# Shaping an antibody against a HicB-family protein

The surface this binder covers joins an acidic helical face to neighbouring strands and loops, with hydrophobic side chains among the charges. It belongs to a predicted nuclease of the RNase H fold, HicB family, from Planctomicrobium piriforme, and the sequence may be just one domain. All structures and binding effects here are computed, not measured.

Target: MKIGETCRGGFSNTDSDRQKRYGIMARKKHTFQVLVEQDEEGWYVAECPALKGCYTQGKTYEEVMDNIRDVIELCLEELRASGQSVPTQPEIISVRRVEVVI

Starting antibody Fv: VH: QVQLPESGPRLVKPSETLSLTCSVSGESVSNRYNRWTWIRQHPGKGLEWIGNIKLNGRTHYSPSLKTRLTISIDTSKNQFYLRLNSATAADTAVYYCARFKLTLHSGFRAYGAMDVWGQGTTVTVSS VL: DIVMTQSPLSLPVTPGEPASISCRSSQSRIPEPFRNLLDWYLQKPGQSPQLLIYLVSNRFSGVPDRFSGSGSGTYFTLKISRVEAEDVGVYYCMQSFRFPLTFGQGTKVEIK

Modelled complex:
């Protein structure tokens, strides 16, 4: 399993170079809600709903969490490079199963 | 300009360990978004992905090679390595290192692809 | 393992004529966010492979616009609108959806 790095995410180390160009910049800790599902083949699929296009997968729970961290950081670096702010995250009130018959 | 020259012995005896080095230049191996990759090509055949490694040490290995395969990274030397134990004639191939780079398409569509390849090194496993 | 099947395996072409290569994936169920993790690589004679197309249809930097890719899910096509002498070599599709990453068998394009 594994989409490998094919979680469609990743950045180069140009983020390090940008930080050097801007001099010393304060880093802020950001926390994001991540939804993790397991598909019928046992693969984990993760999404960060606050960030556009932030999806990945992995063969184990630990792997998908490692991968989604990479994609989140990738998306945040793009927001910073384009001058955009980190999005406000909506509160999750509940997650429920609903059965229907058709 | 990122370059990925491969190096190592060109002749390996059966049962010995095939060991190769990929020397990364023009970029640091310490990039969390790169998956440092080995690929091989048997004589007259197509490409076979062998495995990769991330900066945090996580690896993925081809199932057919997994029991004999180790990929490792040395950030102080800016290199990553291939070790394939118990070599046989079936391991004779051209070996490539490659950078699988994760990035964004159009600012929001993440993808990865092998956008830089080494020149390849031929390894022959023979008595 | 996901098997990628290319057709044809050998493709002699006349310069200036179009060429088309197909690639079919053995993986039938793919979550929507990951359906297009398919790349094309070209290995010119005596050279290392080079990235040609990523995400099914996007030309990598420096790739001429005579190359185009299409498809989705399980069936993909690479087209060359007018083959030039520099286009000879072996073309490989590769899926990057799940490990192990797998290439097609290759399609050898040559001038007849």
């Amino acid at each position: 399993m594994k989409i490998g790095e094919t979680c469609r995410g990743g950045f180069s180390n140009t983020d390090s170079d940008r930080q050097k160009r801007y001099g010393i910049m304060a880093r802020k800790k950001h926390t994001f809600q991540v939804l993790v599902e397991q598909d019928e083949e046992g693969w984990y699929v993760a999404e960060c709903p606050a960030l556009k296009g932030c999806y990945t997968q992995g063969k184990t729970y630990e792997e998908v969490m490692d991968n989604i961290r990479d994609v989140i950081e990738l998306c945040l670096e793009e927001l910073r490079a384009s001058g955009q702010s980190v999005p406000t995250q909506p509160e999750i009130i509940s997650v429920r199963r609903v059965e229907v018959v058709i | 300009q990122v370059q990925l020259p491969e190096s190592g012995p060109r002749l390996v005896k059966p049962s010995e360990t095939l060991s190769l080095t990929c020397s990364v230049s023009g970029e640091s191996v310490s990039n969390r978004y790169n998956r440092w990759t080995w690929i091989r090509q048997h004589p007259g055949k197509g490409l076979e992905w062998i495995g990769n490694i991330k900066l945090n040490g996580r690896t993925h290995y081809s199932p057919s090679l997994k029991t004999r395969l180790t990929i490792s990274i040395d950030t102080s030397k800016n290199q990553f390595y291939l070790r394939l134990n118990s070599a046989t004639a079936a391991d004779t191939a051209v070996y490539y290192c490659a950078r699988f780079k994760l990035t964004l398409h159009s600012g929001f569509r993440a993808y990865g692809a092998m956008d830089v390849w080494g020149q390849g090194t031929t390894v022959t496993v023979s008595s | 393992d996901i098997v990628m099947t290319q057709s044809p395996l050998s493709l002699p072409v006349t310069p200036g004529e179009p060429a088309s290569i197909s690639c079919r994936s053995s993986q039938s169920r793919i979550p929507e966010p990951f359906r297009n993790l398919l790349d094309w690589y070209l290995q010119k004679p005596g050279q290392s492979p080079q990235l040609l197309i990523y995400l099914v249809s996007n030309r990598f930097s420096g790739v001429p616009d005579r190359f185009s890719g299409s498809g989705s899910g399980t069936y993909f096509t690479l087209k060359i609108s007018r083959v030039e002498a520099e286009d000879v070599g072996v073309y490989y599709c590769m899926q990057s959806f799940r490990f192990p990453l797998t290439f097609g068998q290759g399609t050898k394009v040559e001038i007849k």

The prefixes H: and L: mark the binder's heavy and light chains, and unprefixed residues belong to the target. Numbering is sequential along each chain. Each trial is compared with the working design, the best so far.

## 1. Light 55 and 98

Q: Do the substitutions L:leucine 55 to valine and L:arginine 98 to lysine help or harm predicted binding?

A: They harm it, so the starting sequence remains the working design. In CDR-L3, L:Arg98 forms salt bridges with Asp39 and Glu41, hydrogen-bonds to Gln57, and rests against Trp43 and the target's first three residues. Lysine keeps only Glu41 and Trp43. Position L:55 has no stable contact either way, so the likelier cause is losing arginine's broad guanidinium group, which can serve several partners at once.

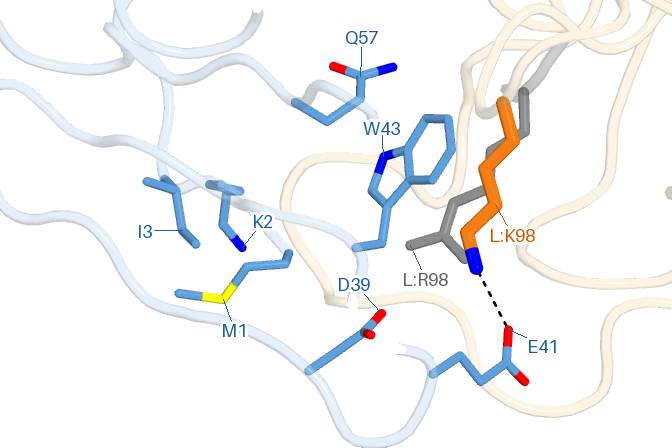
L:arginine 98 to lysine beside Asp39, Glu41, Trp43 and Gln57, with the old side chain gray, the new one orange and target residues blue. Dashes in these pictures mark polar contacts in a single prediction; a bond that most other predictions lack is treated as absent in the text.

## 2. Heavy 32 and 112

Q: With H:arginine 32 to lysine and H:glycine 112 to aspartate, is binding expected to be better or worse?

A: Better, and this becomes the working design. In CDR-H1, H:Arg32 pairs with Glu73, whereas lysine bridges both Asp70 and Glu73, a plausible fit for neighbouring acids on a helix. The binder also shifts, and H:Arg35 trades its Asp70 salt bridge for a hydrogen bond to Asn67. Position H:112 makes no lasting contact before or after, but an indirect contribution remains possible.

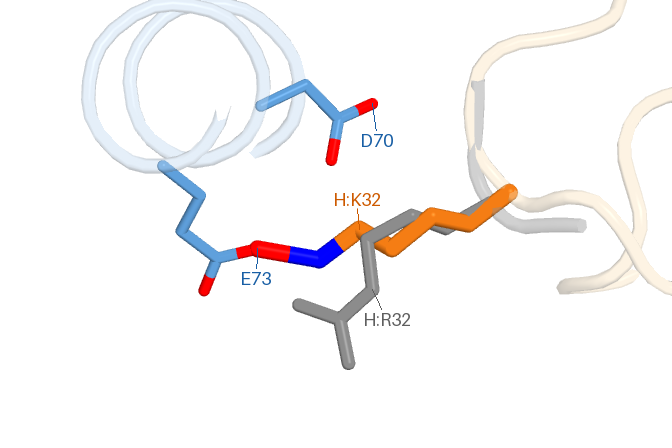
H:arginine 32 to lysine, with Asp70 and Glu73.

## 3. Heavy 33 and light 34

Q: After H:tyrosine 33 to asparagine and L:phenylalanine 34 to alanine, does the modelled binder attach better?

A: No, far less well, and both are dropped. H:Tyr33 lies against Asp70, Leu74 and Glu77 and hydrogen-bonds to Glu77, while asparagine only grazes Asp70 and Leu74. In CDR-L1, L:Phe34 covers Val45, Tyr55, Thr56 and Gln57, while alanine scarcely reaches Gln57. Nearby prolines pick up some of that surface, but apparently cannot make up for two missing rings.

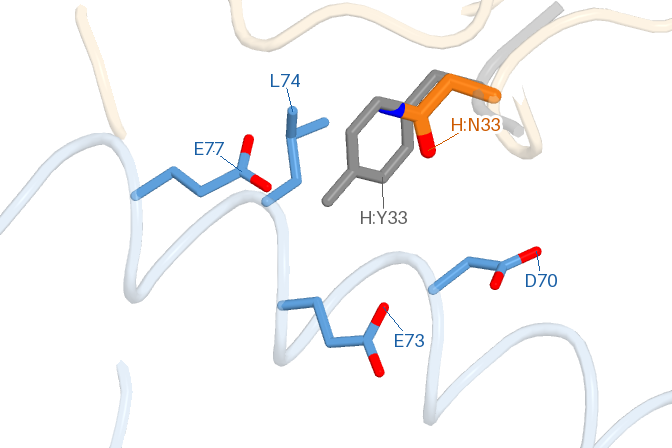
H:tyrosine 33 to asparagine, with Asp70, Glu73, Leu74 and Glu77.

## 4. Heavy 54 and light 33

Q: Is the variant with H:lysine 54 to asparagine and L:proline 33 to tryptophan a predicted improvement?

A: No, it is a step backward and is set aside. Neutral asparagine gives up the salt bridge from H:Lys54, in CDR-H2, to Asp70. Tryptophan keeps the proline's contact with Tyr55 and adds Val45. The lost charge pair may outweigh that extra packing, though replacing a rigid proline could also disturb the loop.

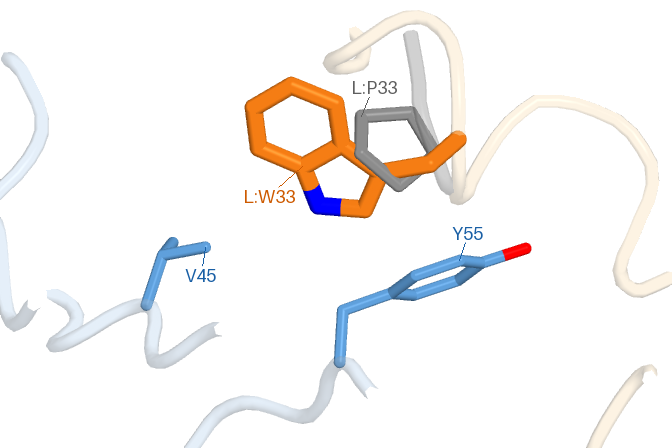
L:proline 33 to tryptophan, with Val45 and Tyr55.

## 5. Heavy 102 and 107

Q: Do H:leucine 102 to tyrosine and H:glycine 107 to valine improve or worsen computed binding?

A: They worsen it, and neither is kept. Both sit in CDR-H3. H:Leu102 contacts Asp70 and Leu74, while tyrosine contacts Val71 and Leu74 as the binder moves. Valine loses the glycine's faint touch on Lys52. These modest changes do not clearly explain the result; a bulky ring or a less flexible loop could be responsible.

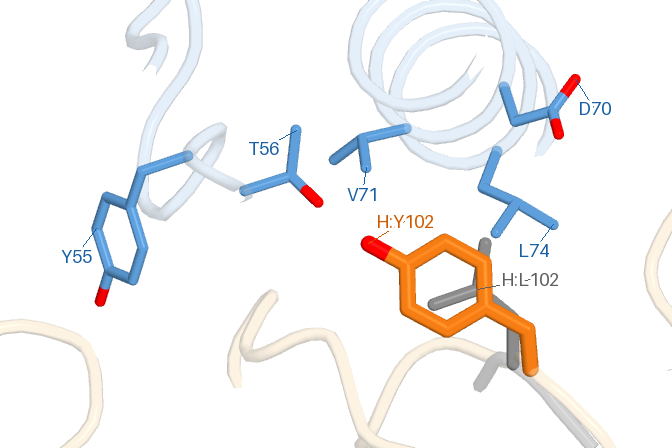
H:leucine 102 to tyrosine, with Tyr55, Thr56, Asp70, Val71 and Leu74.

## 6. Heavy 33 and light 34

Q: Do H:tyrosine 33 to phenylalanine and L:phenylalanine 34 to leucine help or harm binding in the model?

A: They harm it, leaving the working design unchanged. Phenylalanine at H:33 keeps the helix packing and adds Glu73, but has no hydroxyl to bond with Glu77. Leucine at L:34 holds Gln57 and loses Val45, Tyr55 and Thr56. Hydrophobicity alone seems insufficient there, since a flat ring spans more of the strand surface.

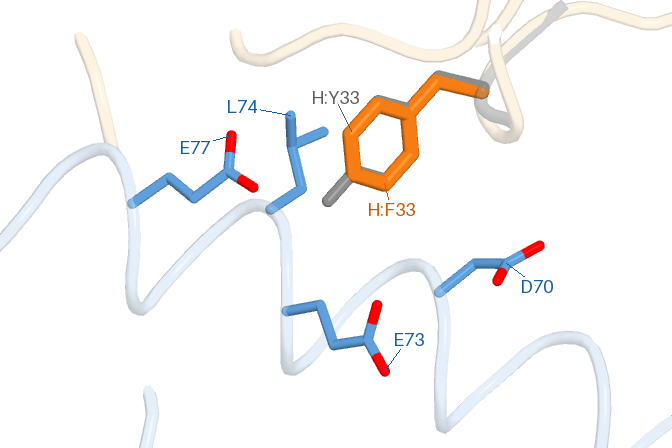
H:tyrosine 33 to phenylalanine, with Asp70, Glu73, Leu74 and Glu77.

## 7. Heavy 33 and 102

Q: Would H:tyrosine 33 to phenylalanine with H:leucine 102 to valine give better or worse predicted binding?

A: Worse, so both are discarded. Phenylalanine retains Asp70 and Leu74 but loses Glu77 altogether, and the shorter valine reaches Leu74 but not Asp70. With both a larger and a smaller residue faring worse at H:102, leucine may be about the size that fits, although neither was tested alone.

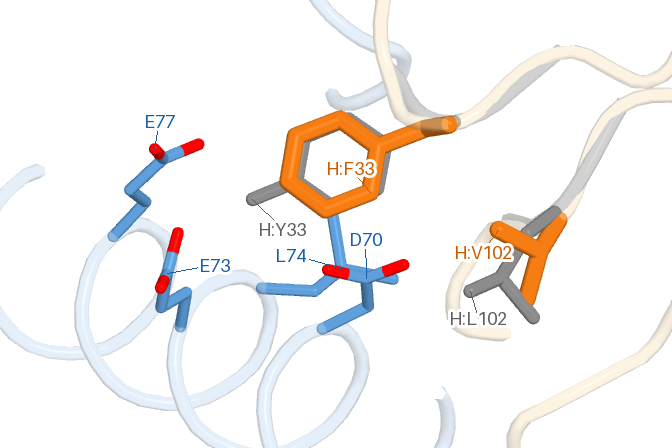
H:tyrosine 33 to phenylalanine and H:leucine 102 to valine near Asp70, Glu73, Leu74 and Glu77, with the old binder laid onto the new pose.

## 8. Heavy 56 and 104

Q: After H:asparagine 56 to aspartate and H:leucine 104 to histidine, is the binder expected to attach better?

A: No, less well, and the pair is not kept. H:Asn56 hydrogen-bonds to Asp66, whereas aspartate puts a negative charge beside that acid. Histidine preserves the leucine's packing on Leu74, Cys75 and Glu78, adding hydrogen bonds to Glu78 and the Lys52 backbone. Charge repulsion may outweigh those gains, and H:Phe108 also loses contact with Glu78 and Leu79.

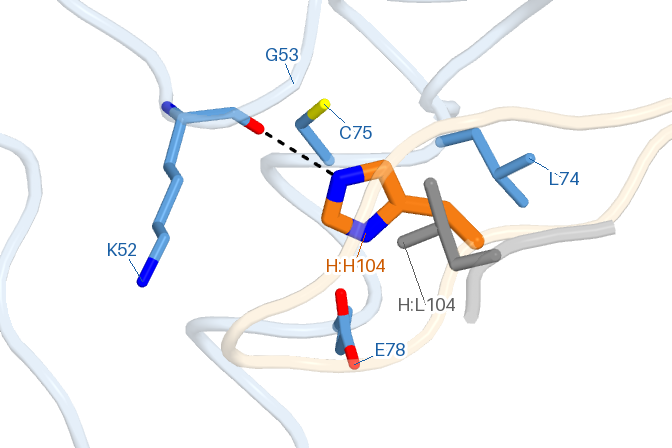
H:leucine 104 to histidine, with Lys52, Gly53, Leu74, Cys75 and Glu78.

## 9. Light 34 and 98

Q: Do L:phenylalanine 34 to glutamate and L:arginine 98 to glycine make a computed improvement?

A: No, they set the design back and are dropped. Glutamate holds none of the ring's contacts with Val45, Tyr55, Thr56 and Gln57. Glycine loses the arginine's salt bridges to Asp39 and Glu41 and its hydrogen bond to Gln57, merely brushing Trp43 and Gln57. L:Arg29 also lets go of Glu40, so the light chain probably suffers in both packing and charge pairing.

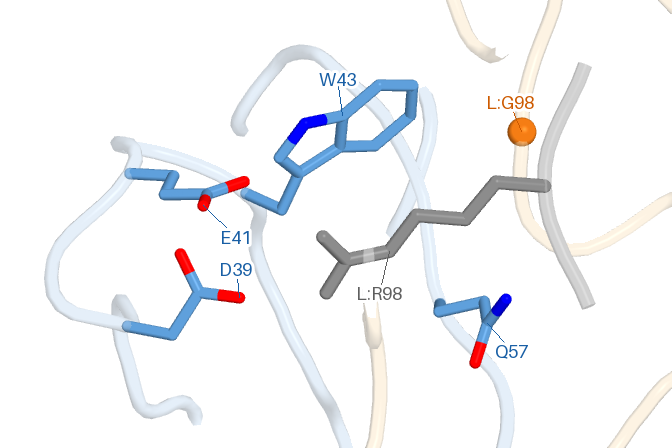
L:arginine 98 to glycine, with Asp39, Glu41, Trp43 and Gln57.

## 10. Heavy 104 and 109

Q: Do H:leucine 104 to lysine and H:arginine 109 to asparagine improve or worsen predicted binding?

A: They improve it, and both enter the working design. Lysine keeps the leucine's Leu74 and Cys75 contacts, gives up Glu78, and adds Gly53 and a hydrogen bond to the Lys52 backbone. Its long hydrocarbon stem can pack while its tip bonds. Asparagine settles against Gly53 and Tyr55, where arginine only skims Gly53.

In the shifted pose, H:Ala110 gains a backbone-to-backbone hydrogen bond with Gly53, and H:Tyr33 bonds to Glu73. A closer fit of CDR-H3 against this target loop may explain the pair's gain.

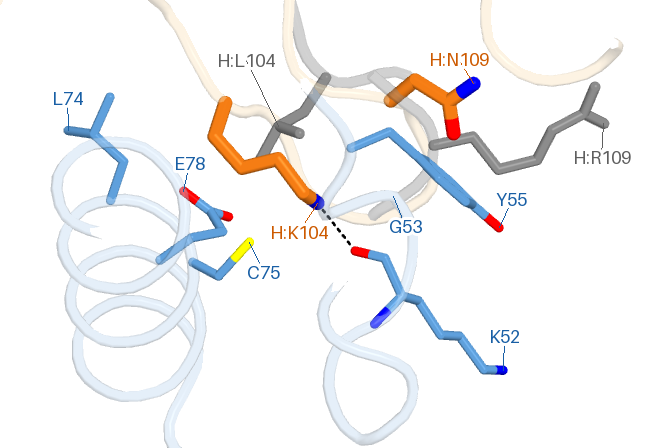
H:leucine 104 to lysine and H:arginine 109 to asparagine, with Lys52, Gly53, Tyr55, Leu74, Cys75 and Glu78.

## 11. Heavy 60 and light 97

Q: Do H:histidine 60 to valine and L:phenylalanine 97 to leucine help or harm modelled binding?

A: They harm it greatly, and neither is carried forward. Valine cannot replace the histidine's hydrogen bond to Glu63. Leucine keeps the backbone hydrogen bond to Gln57 but loses the ring's packing against it. The binder shifts, parting H:Lys32 from Asp70 and breaking the H:Tyr33 bond to Glu73, so the original residues may help position the wider interface.

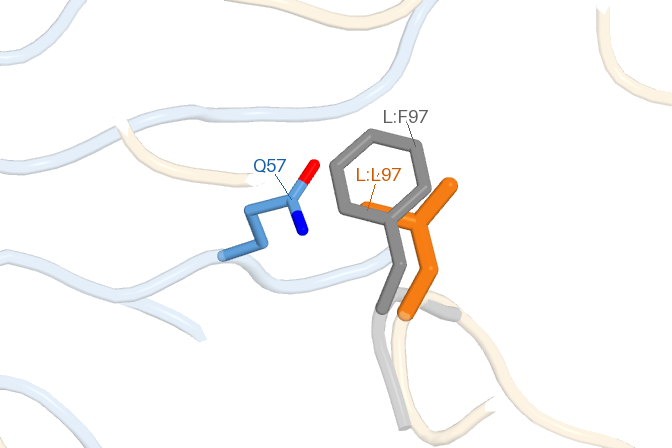
L:phenylalanine 97 to leucine, with Gln57.

## 12. Heavy 58 and 109

Q: With H:arginine 58 to proline and H:asparagine 109 to tyrosine, is binding expected to be better or worse?

A: Much worse, so the working design stands. Proline still touches Glu63 but loses the arginine's salt bridge to Asp66, and may strain CDR-H2. Tyrosine keeps Tyr55 but loses Gly53. H:Lys104 also loses its bond to Lys52, and H:Leu102 leaves Asp70 and Val71, suggesting that CDR-H3 no longer sits as snugly.

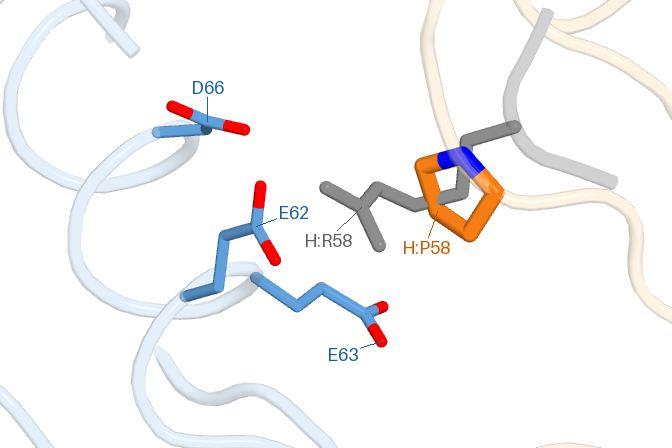
H:arginine 58 to proline, with Glu62, Glu63 and Asp66.

## 13. Heavy 106 and 108

Q: After H:serine 106 to glycine and H:phenylalanine 108 to leucine, does the binder attach better in the prediction?

A: Yes, and this becomes the working design. Glycine loses the serine's packing on Glu78 but keeps its backbone hydrogen bond. Phenylalanine only brushes Gly53, and leucine just brushes Gly53 and Glu78. The gains appear next door, with the overall pose unchanged: H:Lys104 now packs against Glu78 and forms a salt bridge with it, and the H:Gly107 backbone bonds to it too. Smaller side chains may let the loop close around this acid.

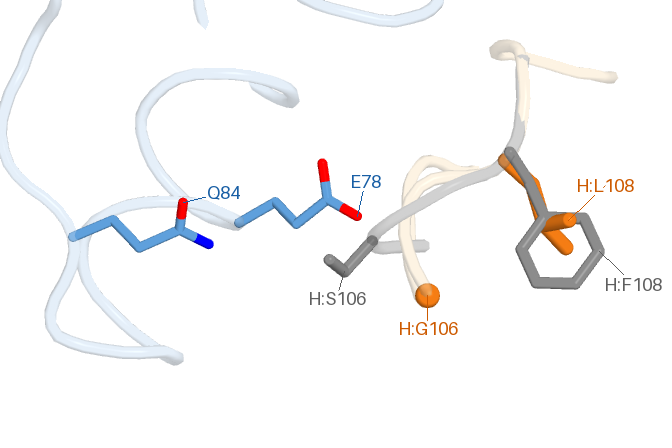
H:serine 106 to glycine and H:phenylalanine 108 to leucine, with Glu78 and Gln84.

## 14. Heavy 33 and 104

Q: Is the variant with H:tyrosine 33 to lysine and H:lysine 104 to glutamine a predicted improvement?

A: No, it is a large step backward and is discarded. Lysine at H:33 swaps the Glu73 hydrogen bond for a salt bridge and keeps Leu74, but loses Asp70. Glutamine retains Leu74, Cys75 and the Lys52 backbone bond, but loses Gly53 and Glu78, and H:Gly107 releases Glu78 too. One new salt bridge apparently cannot repay the lost ring and the weakened network around Glu78.

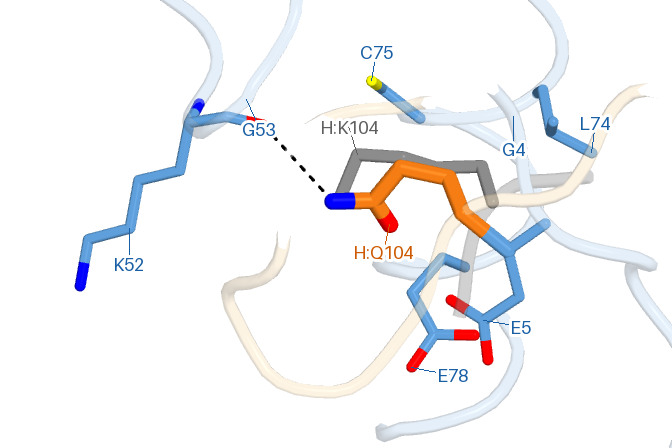
H:lysine 104 to glutamine, with Lys52, Gly53, Leu74, Cys75 and Glu78.

## What this target wants

The best design overall comes from trial 13 and also carries the substitutions of trials 2 and 10. It is predicted to bind far better than the start, with a confidently modelled interface.

Final design: VH: QVQLPESGPRLVKPSETLSLTCSVSGESVSNKYNRWTWIRQHPGKGLEWIGNIKLNGRTHYSPSLKTRLTISIDTSKNQFYLRLNSATAADTAVYYCARFKLTKHGGLNAYDAMDVWGQGTTVTVSS VL: DIVMTQSPLSLPVTPGEPASISCRSSQSRIPEPFRNLLDWYLQKPGQSPQLLIYLVSNRFSGVPDRFSGSGSGTYFTLKISRVEAEDVGVYYCMQSFRFPLTFGQGTKVEIK

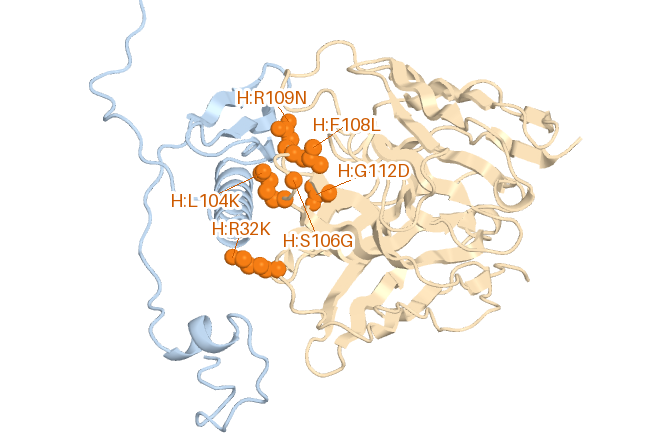
The final complex, with the target pale blue, the binder pale orange and side chains that differ from the start as orange spheres.

Because substitutions come in pairs, single-position preferences are inferences. Along the acidic helix, the predictions favor well-placed positive charges: H:Lys32 at Asp70 and Glu73, H:Lys54 at Asp70, H:Arg58 at Asp66 and H:Lys104 at Glu78. They also favor a hydrogen-bonding H:His60 at Glu63, with the hydroxyl-bearing ring of H:Tyr33 and the mid-sized H:Leu102 covering Leu74.

In CDR-H3, they favor glycines at H:106 and H:107, whose backbones bond to Glu78, alongside H:Leu108 and a compact H:Asn109 against Gly53 and Tyr55. On the strands, they favor aromatic rings at L:34 and L:97, with L:Arg98 spanning Asp39, Glu41, Trp43 and Gln57.

The predictions argue against placing an acid beside Asp66, removing established salt bridges, replacing the contacting rings at H:33, L:34 and L:97, or adding bulk at H:102, H:107 and H:109.